Substitutions in an antibody Fv against a helix-turn-helix regulator

The starting design was an antibody Fv modeled against a helix-turn-helix transcriptional regulator from Azospirillaceae. All structures here were computed rather than measured, so read each effect on binding as a prediction.

Target: MTVTLTFREAECLRLLAEGEGVKHIAFELGIKPKSVDAYLLRARRKLGAKTSTHAVAVAMSMGLLKP

Starting design, numbered sequentially along each chain: VH: QVQLVQSGAEVKKPGSSVKVSCKASGYTFTDHQINWVRQAPGQGLEWMGRILPDSGSTDYNGKFKGRVTITADKSTSTAYMELSSLRSEDTAVYYCARLYDPDYYFDYWGQGTLVTVSS VL: DIVMTQTPLSLPVTPGEPASISCRSSKSLVVLPGVTALYWYLQKPGQSPQLLIYQVSNRLSGVPDRFSGSGSGTDFTLKISRVEAEDVGVYYCAQALSRPYTFGGGTKVEIK

The Fv sat over the beginning of a target helix. Heavy-chain CDR-H3 reached target F7, R8 and Y39, while light-chain CDR-L1 covered a nonpolar patch formed by target L5, F7, A10, L64 and L65. CDR-H1 and CDR-H2 met the target's L29 to K32 stretch, and light-chain R99 formed a salt bridge with target E28. Each step was compared with the best design so far, called the reference.

1. Light-chain Y39->H replaced a CDR-L1 tyrosine that only grazed target F7. Introducing it lowered the predicted affinity sharply. The variant could not be placed on the target with confidence, so contacts offered no explanation. A polar imidazole may have been poorly tolerated beside the phenyl ring.

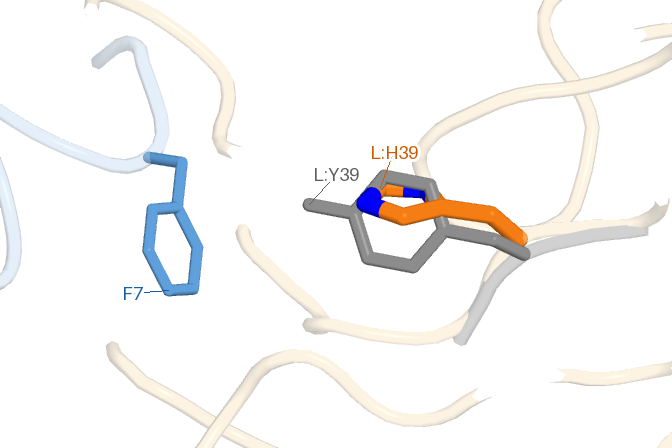
Light-chain Y39->H, laid onto the earlier design's pose near target F7, with the old side chain gray, the new one orange and target residues blue. Only one of the repeated predictions is pictured each time, with dashes for its possible hydrogen bonds; the description keeps to bonds found in a majority of the models.

2. Light-chain Y39->L put an aliphatic residue at the same edge of target F7. The variant's predicted affinity seemed about the same as the reference's, and it was not kept. Leucine made no consistent target contact, though light-chain Q55 gained a hydrogen bond to the target L5 backbone. The position apparently needed nonpolar bulk more than an aromatic ring.

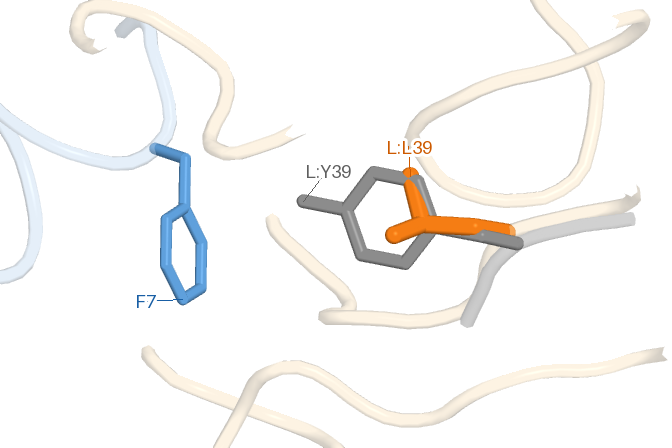
Light-chain Y39->L beside target F7.

3. Heavy-chain P102->N changed a CDR-H3 proline that lay against target Y39 and made main-chain hydrogen bonds with the backbone of target F7 and R8. In the model this looked like an improvement, and it became the reference. Asparagine kept those contacts, hydrogen-bonded through its side chain to target T6 and R42, and added bonds from its backbone to target T6 and Y39. Unlike proline, it has a backbone NH and a polar side chain, which probably outweighed light-chain L32 losing touch with target L65.

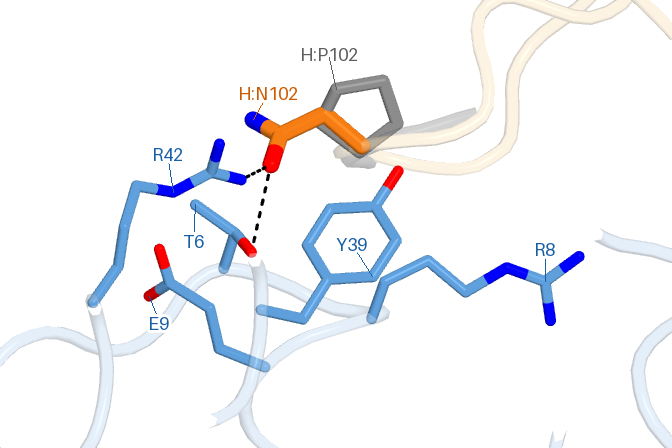
Heavy-chain P102->N among target T6, R8, E9, Y39 and R42.

4. Heavy-chain L52->D altered a CDR-H2 leucine resting on target G30 and I31. Introducing it greatly reduced the predicted affinity. Aspartate scarcely reached either residue, and the salt bridge to target K32 shifted from heavy-chain D31 to D54. Heavy-chain R50 bonded to the target L29 backbone but also came close to the like charge of target R8. Trading a snug nonpolar contact for a short carboxylate likely unsettled this whole side.

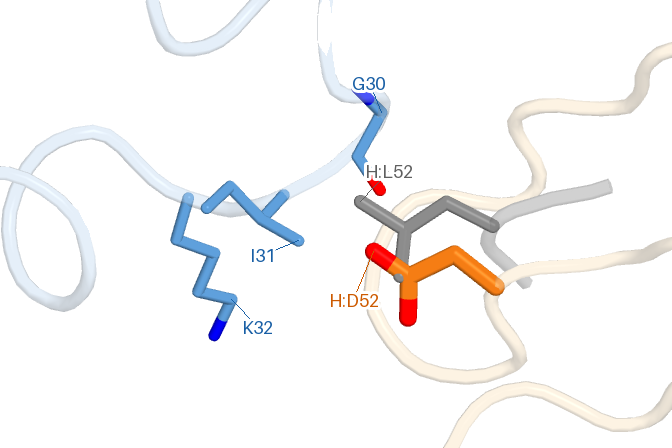
Heavy-chain L52->D beside target G30, I31 and K32.

5. Heavy-chain L52->Y tried a larger residue against target G30 and I31. Its affinity appeared lower than the reference's in the prediction. Tyrosine kept both contacts and reached target K32, and light-chain L32 regained target L65, so lost contacts were not the cause. Perhaps leucine simply fitted this loop better than either a bulky ring or a small acid.

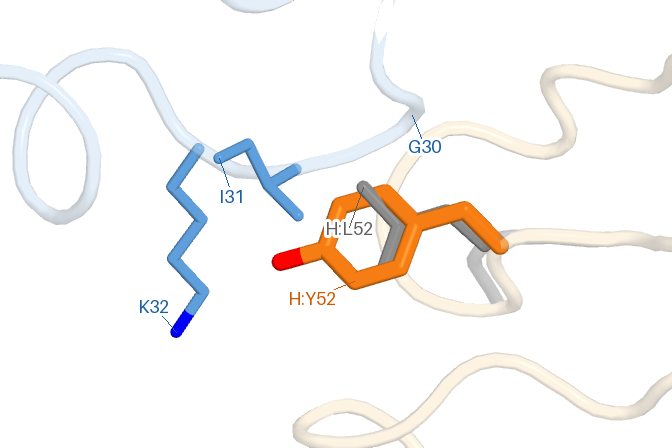
Heavy-chain L52->Y beside target G30, I31 and K32.

6. Heavy-chain D101->R reversed the charge of a CDR-H3 aspartate that salt-bridged target R8, hydrogen-bonded to target Y39 and lay against both. The modeled mutant looked like a major setback, and no reliable binding mode emerged. Arginine presumably broke the salt bridge and set a large positive group against another.

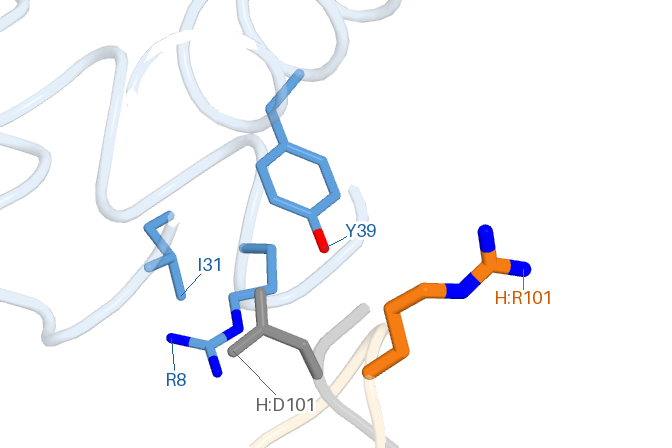
Heavy-chain D101->R near target R8, I31 and Y39.

7. Heavy-chain Y104->L removed a CDR-H3 ring that lay across target F7 and R8. This substitution weakened the predicted binding. Leucine still touched both residues. Elsewhere, heavy-chain D103 bonded to the target F7 backbone and light-chain L32 reached target L65, but light-chain V31 lost target A10. A flat aromatic face probably complemented phenylalanine and arginine better than a branched chain could.

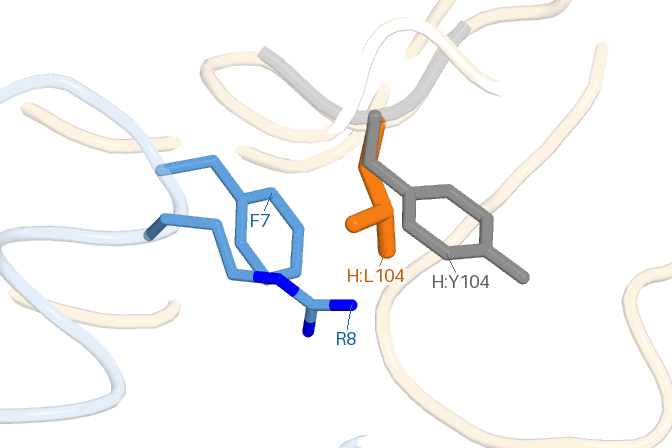
Heavy-chain Y104->L against target F7 and R8.

8. Heavy-chain D103->Q changed a CDR-H3 aspartate that, in the reference, only brushed target T6 and F7. The variant's computed affinity came out higher, and it became the reference. Glutamine settled against target T6 and hydrogen-bonded to the F7 backbone. Its extra methylene likely supplied reach, and a neutral amide costs less to desolvate than a carboxylate.

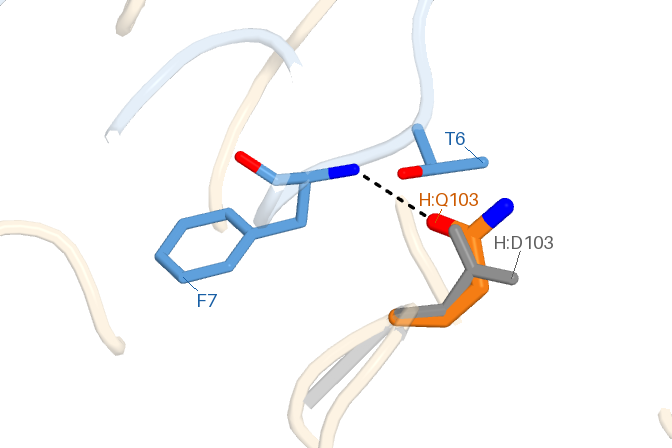
Heavy-chain D103->Q beside target T6 and F7.

9. Light-chain P33->A replaced a CDR-L1 proline in contact with target L64. In the prediction it looked like a wash and was set aside. Alanine kept the contact and added a main-chain hydrogen bond with that leucine, while light-chain V31 reached target E11 and light-chain L32 reached target L5. The loss of proline's rigidity may have offset these additions.

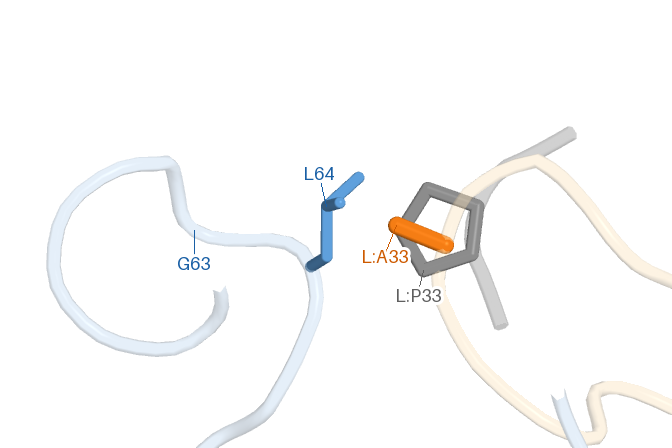
Light-chain P33->A beside target G63 and L64.

10. Heavy-chain N102->K replaced the asparagine that hydrogen-bonded to target T6, F7, R8, Y39 and R42. Introducing lysine lowered the predicted affinity. It still lay against target T6 and Y39, and its backbone still bonded to R8 and Y39, but the other hydrogen bonds disappeared. The site seemed to prefer a short neutral amide to a long cation near the target's arginines.

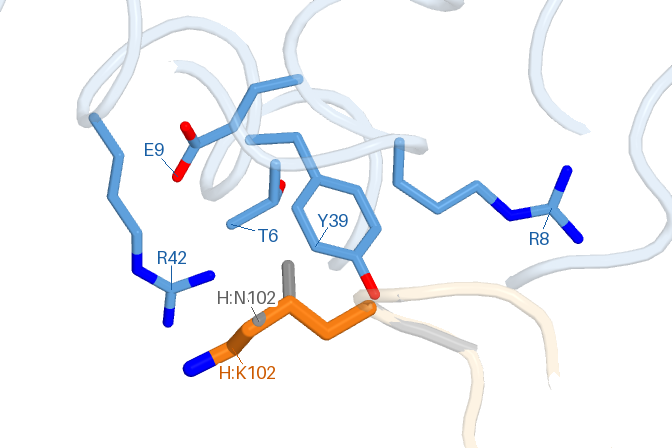
Heavy-chain N102->K among target T6, R8, E9, Y39 and R42.

11. Light-chain Q55->I changed a CDR-L2 glutamine in marginal contact with target L5, T6 and F7. Predicted affinity appeared higher than the reference's, and the substitution was carried forward. Isoleucine sat directly against target F7. It probably helped enclose the ring, offering hydrocarbon surface where there had been a polar amide.

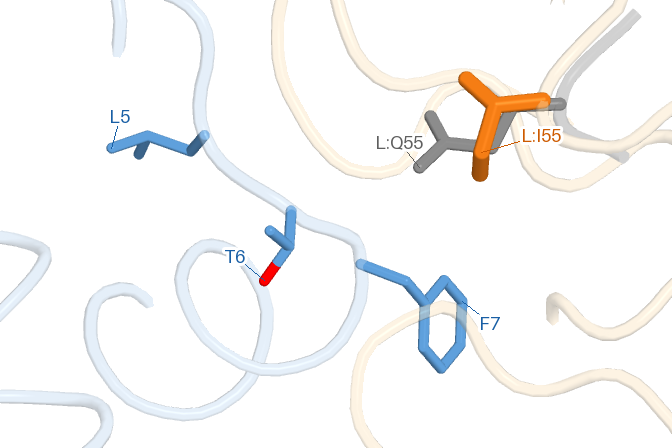
Light-chain Q55->I near target L5, T6 and F7.

12. Heavy-chain Q103->D restored the original residue where glutamine touched target T6 and bonded to the F7 backbone. The modeled mutant looked like a move backward. Aspartate kept the hydrogen bond but lost the T6 contact, and heavy-chain N102 lost both its packing and its backbone bond with target Y39. Glutamine's advantage therefore seemed to lie in packing and in steadying its neighbor.

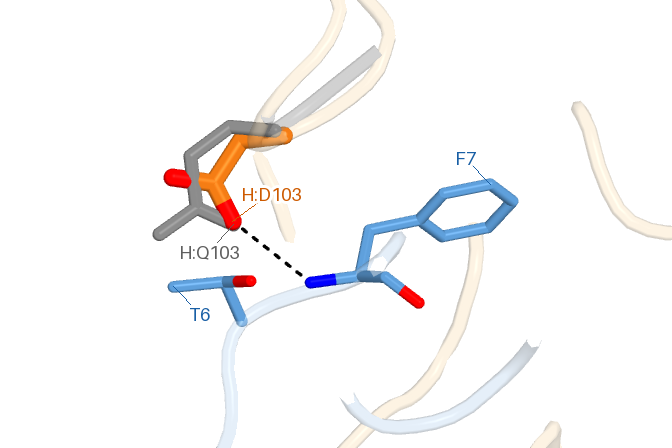
Heavy-chain Q103->D beside target T6 and F7.

13. Light-chain L32->F enlarged a CDR-L1 leucine touching target L5, A10 and L64. Introducing it left the predicted affinity essentially unchanged, and the reference stood. Phenylalanine kept those contacts and extended to target L13 and L65. Leucine may already have captured most of what this patch could give.

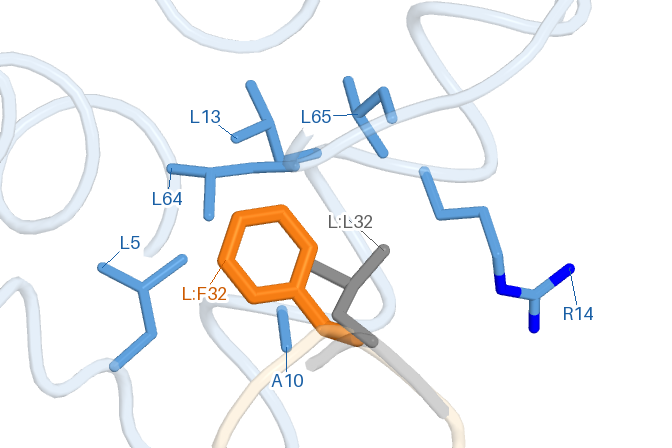
Light-chain L32->F among target L5, A10, L13, R14, L64 and L65.

14. Light-chain P33->A revisited the proline against target L64, now with light-chain I55 present. The variant's computed affinity seemed level with the reference's, and proline stayed. Alanine again kept the contact and added the main-chain bond, suggesting that this bond brought little net benefit in either background.

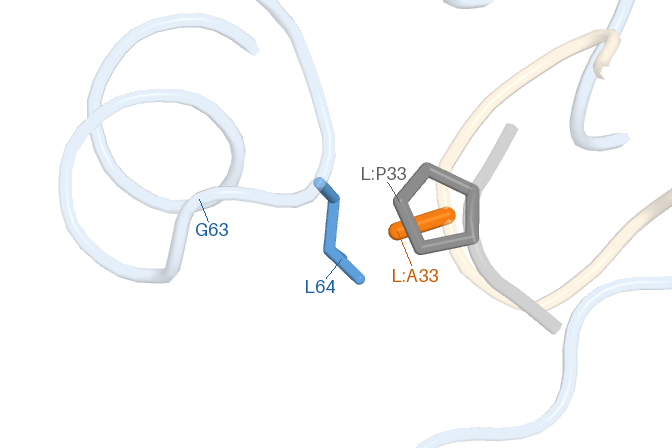
Light-chain P33->A beside target G63 and L64.

15. Light-chain V31->I lengthened a CDR-L1 valine lying against target F7 and A10. In the model it looked like an even trade and was not retained. Isoleucine touched the same residues, so its extra carbon apparently found little new surface to bury.

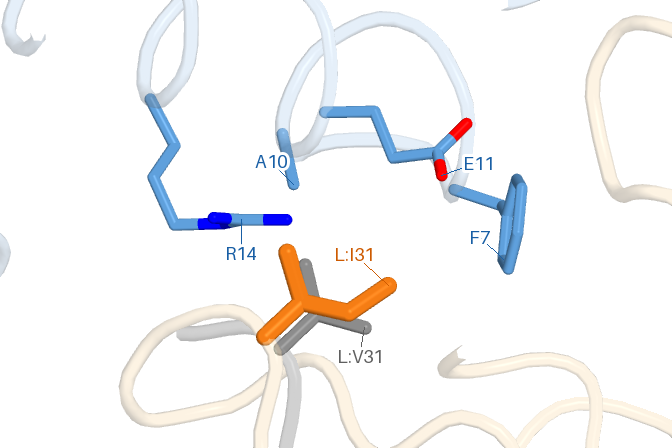
Light-chain V31->I near target F7, A10, E11 and R14.

16. Light-chain Y101->R changed a CDR-L3 tyrosine with no persistent target contact. The substitution kept predicted affinity about where it was, and the reference was unchanged. Arginine also stayed clear of the target, which probably explained the tolerance, although light-chain R99 lost its hydrogen bond to the target E28 backbone.

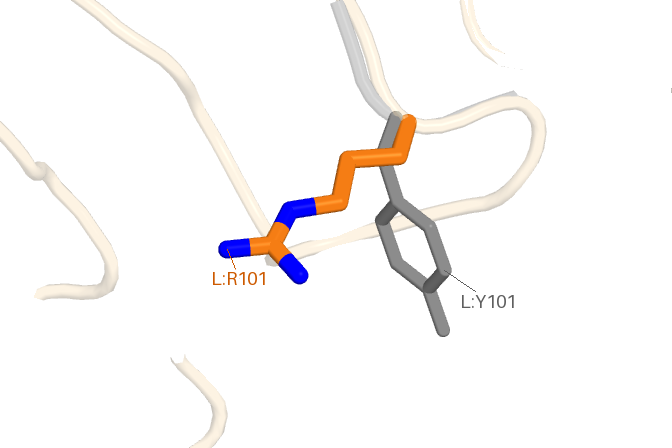
Light-chain Y101->R, with no target residue close enough to be drawn.

The best design combined heavy-chain P102->N/D103->Q with light-chain Q55->I. It was predicted to bind far better than the start, with a confidently modeled interface.

Final design: VH: QVQLVQSGAEVKKPGSSVKVSCKASGYTFTDHQINWVRQAPGQGLEWMGRILPDSGSTDYNGKFKGRVTITADKSTSTAYMELSSLRSEDTAVYYCARLYDNQYYFDYWGQGTLVTVSS VL: DIVMTQTPLSLPVTPGEPASISCRSSKSLVVLPGVTALYWYLQKPGQSPQLLIYIVSNRLSGVPDRFSGSGSGTDFTLKISRVEAEDVGVYYCAQALSRPYTFGGGTKVEIK

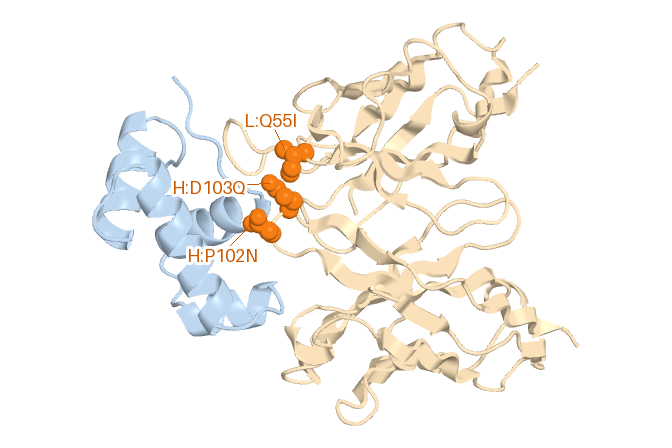
The final complex, with the target pale blue, the binder pale orange and side chains that differ from the start as orange spheres.

The predictions favored a binder centered on target T6, F7, R8 and Y39. Target F7 preferred a nonpolar enclosure, including isoleucine at light-chain 55 and an aromatic ring at heavy-chain 104. The polar groups beside it were best met by an acid at heavy-chain 101, facing R8 and Y39, followed by neutral amides: asparagine at 102 and glutamine at 103. On the flank, target G30 and I31 favored leucine at heavy-chain 52.

Light-chain 31 to 33 covered the nonpolar patch adequately, and further bulk or an extra backbone bond there brought no predicted gain. The models argued against positive charge at heavy-chain 101 or 102, aspartate at heavy-chain 52 or 103, tyrosine at heavy-chain 52, leucine at heavy-chain 104, and histidine at light-chain 39, where tyrosine and leucine served about equally well.